Reading binder edits against an F-box/LRR-repeat protein

The target is an F-box/LRR-repeat protein from Stephania cephalantha, possibly one domain of it.

Target sequence: MSCLRSINLSRSRFLSHTGLSNLVVNCQYLVEIDLSGVTKLTDLGALAISKASNLEKLWLAVCRLITDVGIGYIADGCRKLKLIDLRWCLGVGDLGVGLIAVKCEEIRSLYLSYVNVSLIFAQTLSLSC

Starting binder, 63 residues: RRVTLYLDREDEDGRIYKFRADTFVEDDEIKVVIYPDSPTAPKLFEEVRRLAEVLARLFLRRR

Predicted complex (target, then binder):
């Protein structure tokens, strides 16, 4: 059914990136996706998420295998994003956060606890102001 | 426009301090308000304040 706007897949152990891609393609109106604790989710899973062009809220807490590359995919595809939870995404840092800032102009809430954001990259990115 | 940042920090004893930084534009100036403004962890508070100020400039530079 293509009417689904919100899906909670938190702590799913058997979710593949191809399964996630099929879900997103078949649910074109997704606004919210919770993938917290899907610890095996990789940047290929992030690429699948990027196809959800109406996505407004994304929880990725403890997705330890996601990197700045995956965040770049999400930022490119999910331009309507208003909330992103990146807590404990140890592979995400200044570049990923910067890509969200540049491309996701509707952002209202960020969870950045235990993300590798430093003042050095943030200082460099602020030059574009 | 308003961006809320959740920036938890851990001290050397493993104690976790939860910070929320409310960032917004008021009268063409970027404002940052941090909760809690607790003296119990002033070093961590200053780290969060400085990071939140830089992040605010980054996220609020576009209108």
């Amino acid at each position: 059914m293509s009417c689904l706007r919100s899906i909670n897949l938190s702590r799913s152990r058997f979710l593949s990136h191809t399964g996630l891609s099929n879900l997103v393609v078949n649910c074109q109106y997704l606004v919210e996706i919770d993938l917290s604790g899907v610890t095996k989710l990789t940047d290929l899973g992030a690429l699948a998420i990027s196809k959800a062009s109406n996505l407004e809220k994304l929880w990725l807490a403890v997705c330890r295998l996601i990197t700045d590359v995956g965040i770049g995919y999400i930022a490119d595809g999910c331009r309507k994003l208003k909330l992103i939870d990146l807590r404990w995404c140890l592979g995400v840092g200044d570049l990923g956060v910067g890509l969200i800032a540049v491309k996701c102009e509707e952002i209202r809430s960020l969870y950045l606890s235990y993300v590798n954001v430093s003042l050095i990259f943030a200082q460099t990115l602020s030059l574009s102001c | 426009r308003r961006v809320t940042l959740y920036l938890d920090r851990e001290d050397e004893d493993g104690r976790i301090y939860k910070f929320r930084a409310d960032t917004f534009v008021e009268d063409d100036e970027i404002k940052v308000v941090i909760y809690p403004d607790s003296p119990t962890a002033p070093k961590l508070f200053e780290e969060v304040r400085r990071l939140a100020e830089v992040l605010a400039r980054l996220f609020l530079r576009r209108r």

Every structure and every binding outcome described here was computed; none was measured.

Problem: The starting binder is the first template. Can you tell me whether T4V and D8H on the first strand, with L51I on the first helix, improve or worsen binding to the target?

Solution: They worsen it, by prediction, so the template stays as it is. Val4 keeps the backbone pairing with the target's Arg108 and Leu110, and Ile51 still packs on Leu119. At position 8, Asp's backbone hydrogen bond to Ser113 gives way to a His side chain that bonds the backbone of Tyr114. The contacts are traded rather than plainly lost, and they don't show which edit costs most.

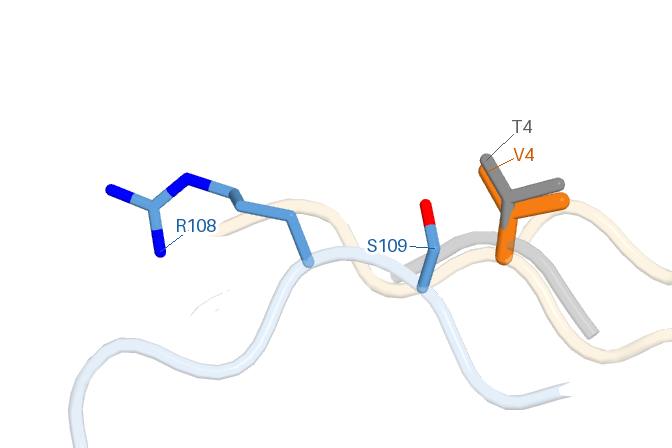
Close-up of T4V near the target's Arg108 and Ser109, with the old side chain gray, the new one orange and the target blue. Throughout, dashed lines are the polar contacts of just the one model drawn; the discussion ignores those that don't recur across predictions.

Problem: Predict the consequence of Y6F (first strand), R61M and R62E (both in the loop after the helix) for target engagement, starting from the same template.

Solution: Probably weaker engagement, and the template is kept. Phe6 holds everything Tyr6 had: backbone pairing with Leu110 and Leu112, packing on Tyr111, and a backbone hydrogen bond to Ser113. Met61 loses Arg61's packing on Cys129. Residue 62 has no steady contact before or after, while the binder's Arg63 gains a bond to the backbone of Ala101. The lost Cys129 contact may contribute, but nothing here isolates it.

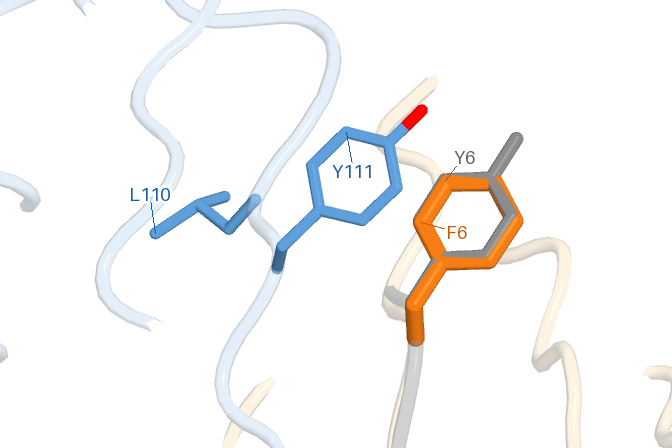
Close-up of Y6F beside the target's Leu110 and Tyr111.

Problem: Is binding lost with V3A and L5Y on the first strand and F59Q on the helix, again in the unchanged template?

Solution: Yes, a large decline is predicted, and the template stands. In it, Val3 packs on Ile107, Leu5 on Leu110, and Phe59 reaches Val97, Ile100, Ala101, Ile107 and Leu110. With the edits, the model no longer places the binder with confidence, so there are no new contacts to compare. Replacing Phe59 with polar Gln probably suits that greasy pocket poorly, though the three edits came together.

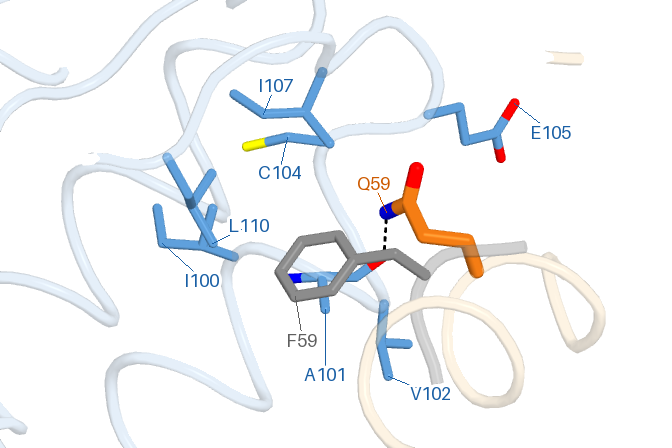
Close-up of F59Q with the target's Ile100, Ala101, Val102, Cys104, Glu105, Ile107 and Leu110.

Problem: Is the combination of Y6E (first strand), R61Q and R62K (end loop) expected to increase the affinity of the binder for the target?

Solution: No; a large decrease is expected, and the template carries on unedited. Glu6 keeps the strand pairing with Leu110 and Leu112 and still packs on Tyr111, but the backbone hydrogen bond to Ser113 disappears. Gln61 loses the packing on Cys129, and residue 62 stays out of steady contact. A charged side chain is probably a poor replacement for an aromatic one against Tyr111, though the loop edits may share the blame.

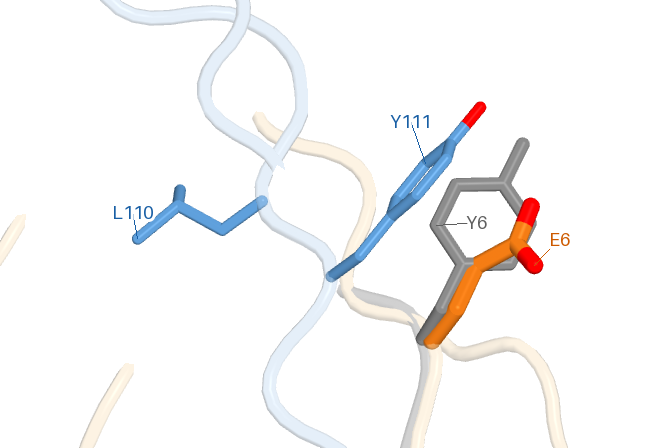
Close-up of Y6E beside the target's Leu110 and Tyr111.

Problem: Can you tell me whether R1F (at the leading end), Y6F (first strand) and V54A (helix) improve or worsen binding, compared with that same template?

Solution: The prediction is that they worsen it, and the template remains. Arg1's side chain had bonded the backbone of Glu105 and Ile107; Phe1 packs on Glu106 instead. Phe6 keeps its pairing and its packing on Tyr111 but loses the backbone bond to Ser113. Ala54 keeps Ala122 and gives up Leu119. One likely cost is at position 1, where Phe's side chain cannot hydrogen-bond as Arg's did.

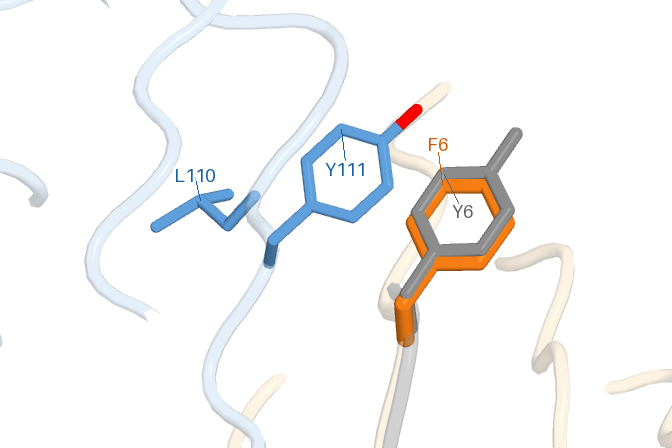
Close-up of Y6F beside the target's Leu110 and Tyr111.

Problem: Predict the consequence of L7V and E10F on the first strand, plus R62L in the end loop, for target engagement.

Solution: Probably weaker engagement, so the template is still the starting binder. Phe10 packs on the target's Trp88 and Tyr114, where Glu10 only grazed Tyr114. Against that, Val7 makes just a marginal contact with Leu112, on which Leu7 had packed, and Asp8's backbone bond to Ser113 is gone. Residue 62 is idle either way. Val is smaller than Leu, which may explain the thinner contact at Leu112; the added aromatic packing does not rescue the set.

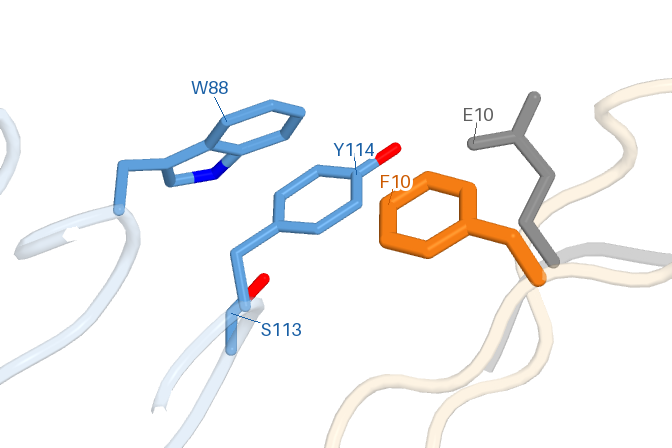
Close-up of E10F with the target's Trp88, Ser113 and Tyr114.

Problem: Is binding lost with T4S, L5W and Y6M, three neighbours on the first strand?

Solution: Yes, binding is predicted to decline sharply, and the template is retained. These residues had supplied backbone pairing with Arg108, Leu110 and Leu112, along with packing on Leu110 and Tyr111. The edited binder gets no trustworthy placement, so its contacts cannot be read. Changing three adjacent residues probably disturbs this edge, but which one matters most is unknown.

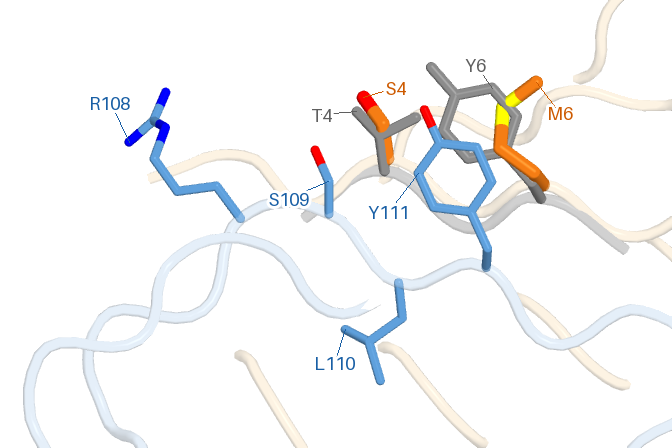
Close-up of Y6M and T4S with the target's Arg108, Ser109, Leu110 and Tyr111.

Problem: Is the set R1D (leading end), E10K (first strand) and R61G (end loop) expected to increase the affinity of the binder for the target?

Solution: No; a decrease is expected, and the template does not change. Asp1 loses Arg1's bonds to the backbone of Glu105 and Ile107 and only brushes Arg108. Lys10 touches Trp88 and Tyr114 lightly, and Gly61 drops Cys129. Nearby arginines partly compensate: Arg62 packs on Val102 and Arg63 bonds the backbone of Ile107. A negative Asp beside the target's Glu105 and Glu106 is probably unfavourable.

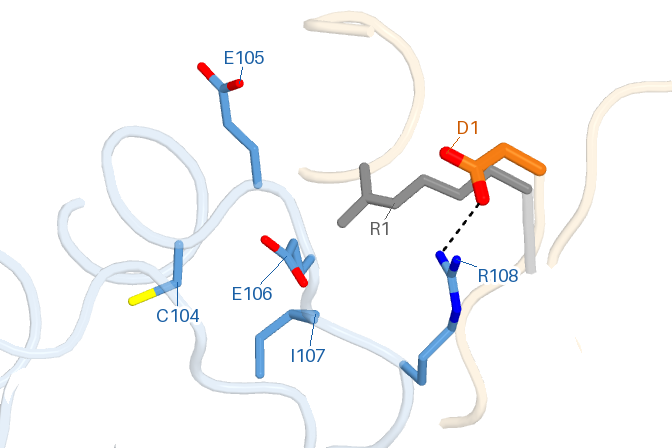
Close-up of R1D with the target's Cys104, Glu105, Glu106, Ile107 and Arg108.

Problem: Can you tell me whether V3I and E10D on the first strand, with F59W on the helix, improve or worsen binding to the target?

Solution: They are predicted to worsen it by a wide margin, and the template holds. Val3 had packed on Ile107 and Phe59 on Val97, Ile100, Ala101, Ile107 and Leu110, while Glu10 merely skimmed Tyr114. No confident arrangement of the edited complex emerges. Trp is aromatic like Phe but bulkier, so size may be the difficulty at position 59, although V3I cannot be excluded.

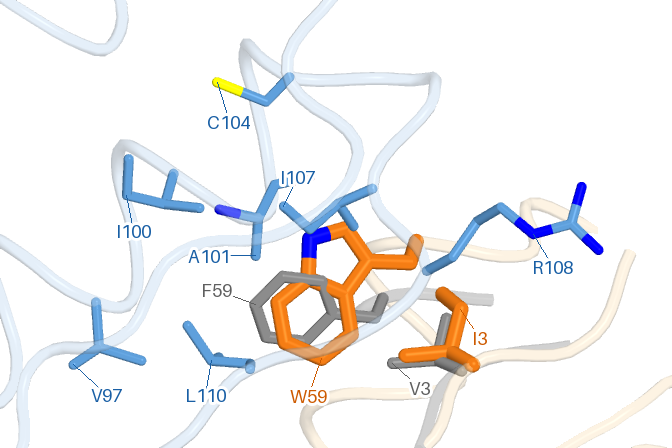
Close-up of F59W and V3I with the target's Val97, Ile100, Ala101, Cys104, Ile107, Arg108 and Leu110.

Problem: Predict the consequence of T4Y (first strand), I16M (second strand) and V54F (helix) for target engagement.

Solution: Probably weaker engagement, with the template left in place. Tyr4 preserves the backbone pairing with Arg108 and Leu110, and Met16 packs on Tyr114 more firmly than Ile16 did. Phe54 keeps Ala122 but exchanges Leu119 for Phe121. The larger ring may fit less well against this helix surface, though that edit was not tested alone.

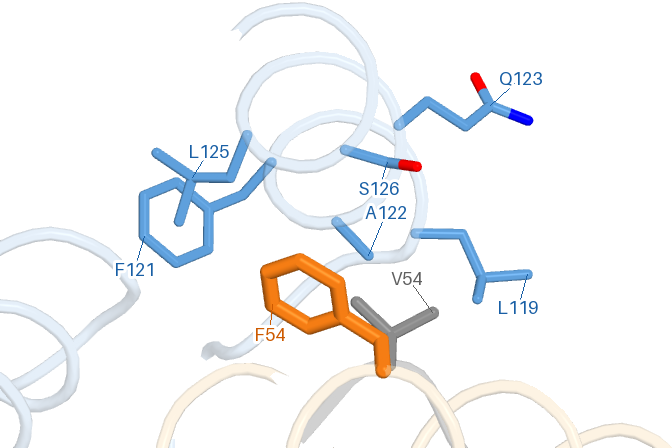
Close-up of V54F with the target's Leu119, Phe121, Ala122, Gln123, Leu125 and Ser126.

Problem: Is binding lost with E10K (first strand), V33K (third strand) and V54A (helix), made in the starting binder?

Solution: No, it's predicted to be gained, and this variant becomes the new template. Ala54 gives up Leu119 but packs on Ala122 and Gln123. Lys10 still only grazes Tyr114, Lys33 has no steady contact, and Asp8 now also packs on Tyr114. A small side chain may let the helix sit well here, but the gain belongs to the three edits jointly.

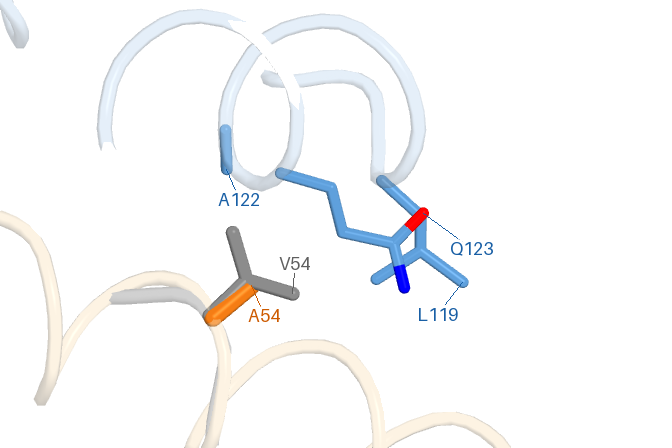
Close-up of V54A with the target's Leu119, Ala122 and Gln123.

Problem: Is the new template, further edited with D8S (first strand), Y17H and K18E (both second strand), expected to gain affinity for the target?

Solution: Yes, an increase is expected, and these edits join the template. Ser8 gives up the backbone bond to Ser113, but its side chain bonds the backbone of Tyr114. Glu18 hydrogen-bonds and packs on Tyr114, where Lys18 made no steady contact; His17 makes none. Elsewhere, Arg9 bonds the backbone of Val117, Ile16 packs on Tyr114 and Leu58 on Cys129, while Tyr6 loses its backbone bond to Ser113. The new polar contacts around Tyr114 are a plausible reason.

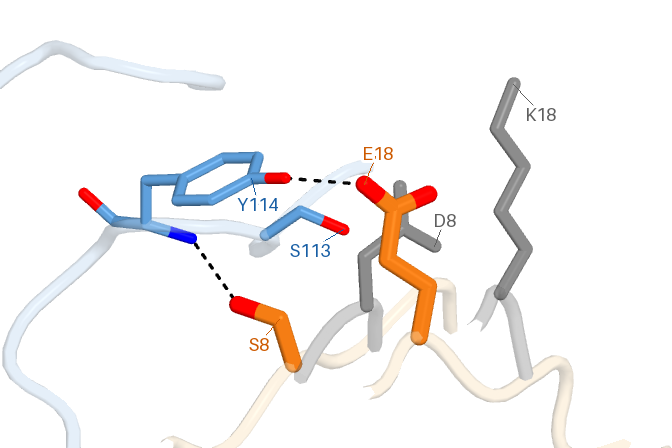
Close-up of D8S and K18E with the target's Ser113 and Tyr114.

Problem: Can you tell me whether Y6F (first strand), R61Y and R63Y (end loop) improve or worsen binding relative to this updated template?

Solution: They worsen it greatly, by prediction, and the updated template stays. Phe6 retains its pairing and packing and even gains a backbone bond to Ser113. In the loop, Arg63's salt bridge with Glu105 is lost, and both new tyrosines barely meet Cys129, which Leu58 also leaves. Arg1 and Arg62 gain bonds to the backbone of Ile107 and Ala101, and Arg62 packs on Glu105. Losing a positive charge opposite Glu105 is one likely cost.

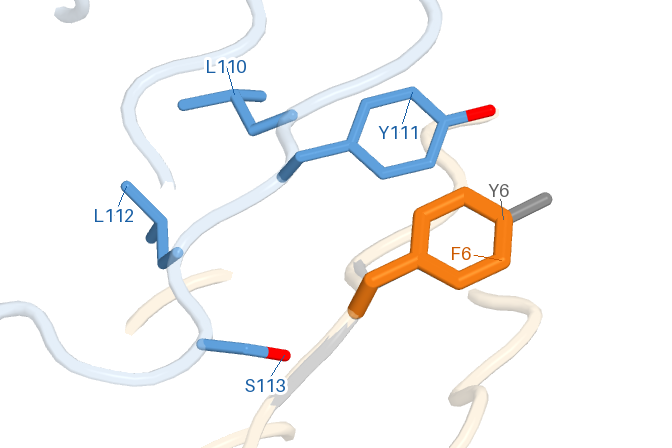
Close-up of Y6F with the target's Leu110, Tyr111, Leu112 and Ser113.

Problem: Predict the consequence of V3F (first strand), L51I and A54R (both on the helix) for target engagement.

Solution: Probably much weaker engagement, and the template is unchanged. Phe3 leaves Ile107 for Arg108 and Leu110. Ile51 moves from Leu119 to Val117 and Ser118. Arg54 bonds the backbone of Leu119 and packs there and on Ala122, but drops Gln123. Leu5 gains Leu112 and Leu55 swaps Ala122 for Leu119, while Glu18 stops packing on Tyr114 and Arg50 on Leu119. A long, charged Arg where small Ala sat may force some of this reshuffling.

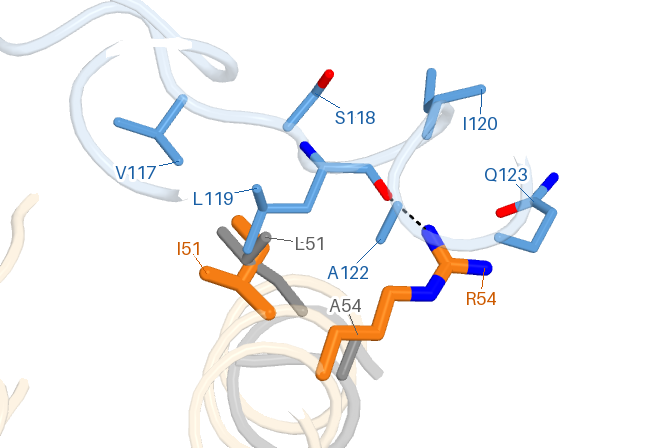
Close-up of A54R and L51I with the target's Val117, Ser118, Leu119, Ile120, Ala122 and Gln123.

Problem: Is binding lost with R2E (first strand), E18V (second strand) and L58W (helix)?

Solution: Yes, binding is predicted to decline, so the template persists. Trp58 keeps Leu58's contacts with Ala101, Leu125, Ser126 and Cys129 and adds Val102. Glu2 brushes Ile107 and Arg108 just as Arg2 did. Val18, however, loses the hydrogen bond to Tyr114 and packs on Ser113 instead. Nonpolar Val cannot replace Glu's side-chain hydrogen bond, a likely part of the loss.

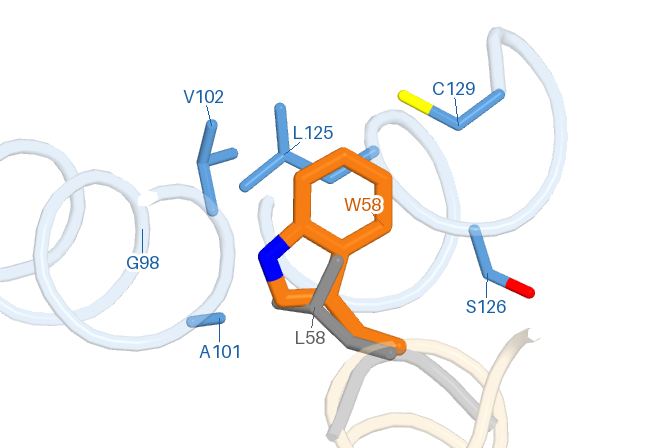
Close-up of L58W with the target's Gly98, Ala101, Val102, Leu125, Ser126 and Cys129.

Problem: Is the trio I16S (second strand), D28G and T40V (both in loops) expected to increase the affinity of the binder for the target?

Solution: Yes, an increase is expected, and all three edits enter the template. Ser16 still packs on Tyr114, as Ile16 did; residues 28 and 40 have no steady contact before or after. Arg1 gains a bond to the backbone of Ile107, Tyr6 regains its backbone bond to Ser113, and Ser8 packs on Tyr114, while Leu58 loses Cys129. Small, polar Ser seems well tolerated beside Tyr114, but the contacts don't reveal which edit drives the gain.

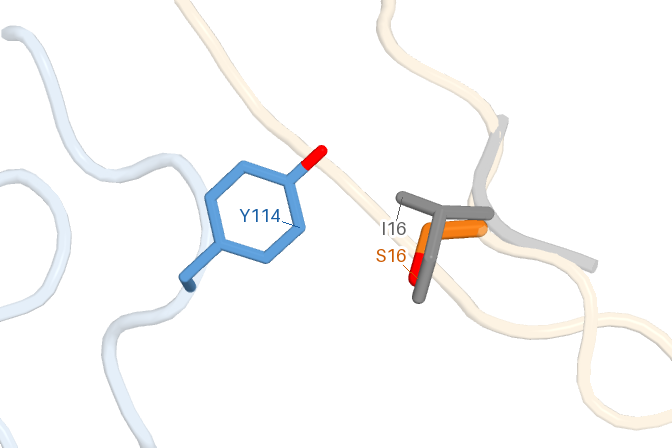
Close-up of I16S beside the target's Tyr114.

Problem: Can you tell me whether R1I (leading end), Y6T (first strand) and L51I (helix) improve or worsen binding to the target, now using the template with Ser16?

Solution: They are predicted to worsen it substantially, and that template is kept. Ile1 loses Arg1's bond to the backbone of Ile107. Thr6 still packs on Tyr111 and its side chain bonds the backbone of Leu112, but its backbone links to Ser113 vanish. Ile51 keeps Leu119 and adds Ser118. Glu18, Ala54 and Leu55 lose packing on Tyr114, Gln123 and Ala122 respectively. Thr lacks Tyr's aromatic ring, which may matter at position 6.

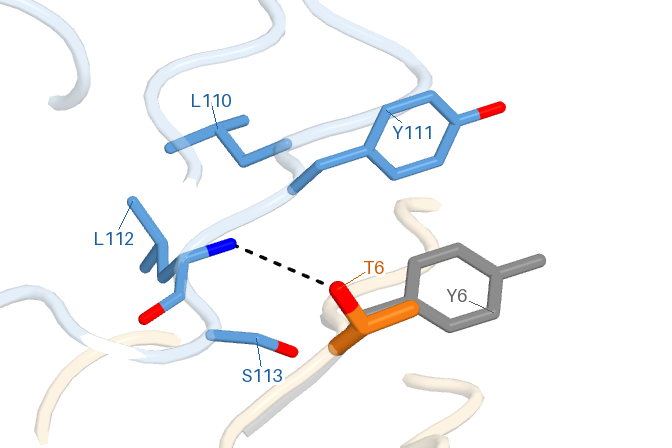
Close-up of Y6T with the target's Leu110, Tyr111, Leu112 and Ser113.

The overall best is therefore the template with Ser16, carrying E10K, V33K, V54A, D8S, Y17H, K18E, I16S, D28G and T40V. Its predicted binding is far better than the starting binder's.

Final binder sequence: RRVTLYLSRKDEDGRSHEFRADTFVEDGEIKVKIYPDSPVAPKLFEEVRRLAEALARLFLRRR

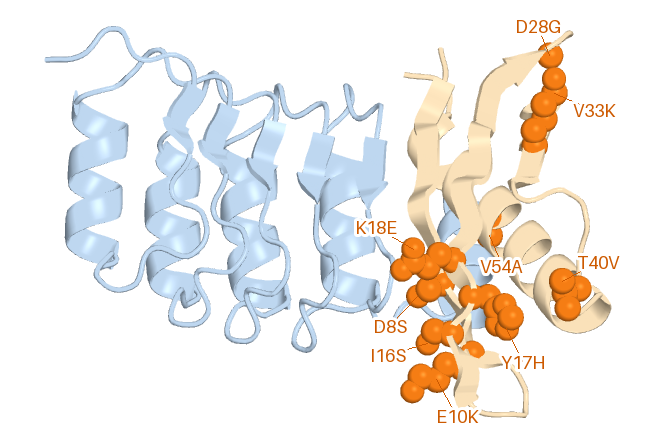
The whole final complex, with the target pale blue, the binder pale orange and the side chains that differ from the start shown as orange spheres.

What does this target want from a binder? The predictions favor a first strand that pairs with the target's Arg108 to Ser113, with Val3, Leu5 and Leu7 offering nonpolar packing along it. Tyr6 is best left alone: Phe, Glu, Met and Thr all appear in losing variants, though always with other edits. On the helix, keep Phe59 in its nonpolar pocket, keep Leu51 and Leu58, and keep position 54 small; Ala appears in the final binder, while Phe and Arg came with losses. Near Tyr114, small or polar side chains serve well: Ser8, Ser16 and Glu18. At the ends, Arg1, Arg61 and Arg63 suit exposed backbone and the acidic Glu105. Avoid Asp, Phe or Ile at position 1, a polar replacement for Phe59, and bulk at position 54. Most of these lessons rest on grouped edits, so they are preferences to test one at a time.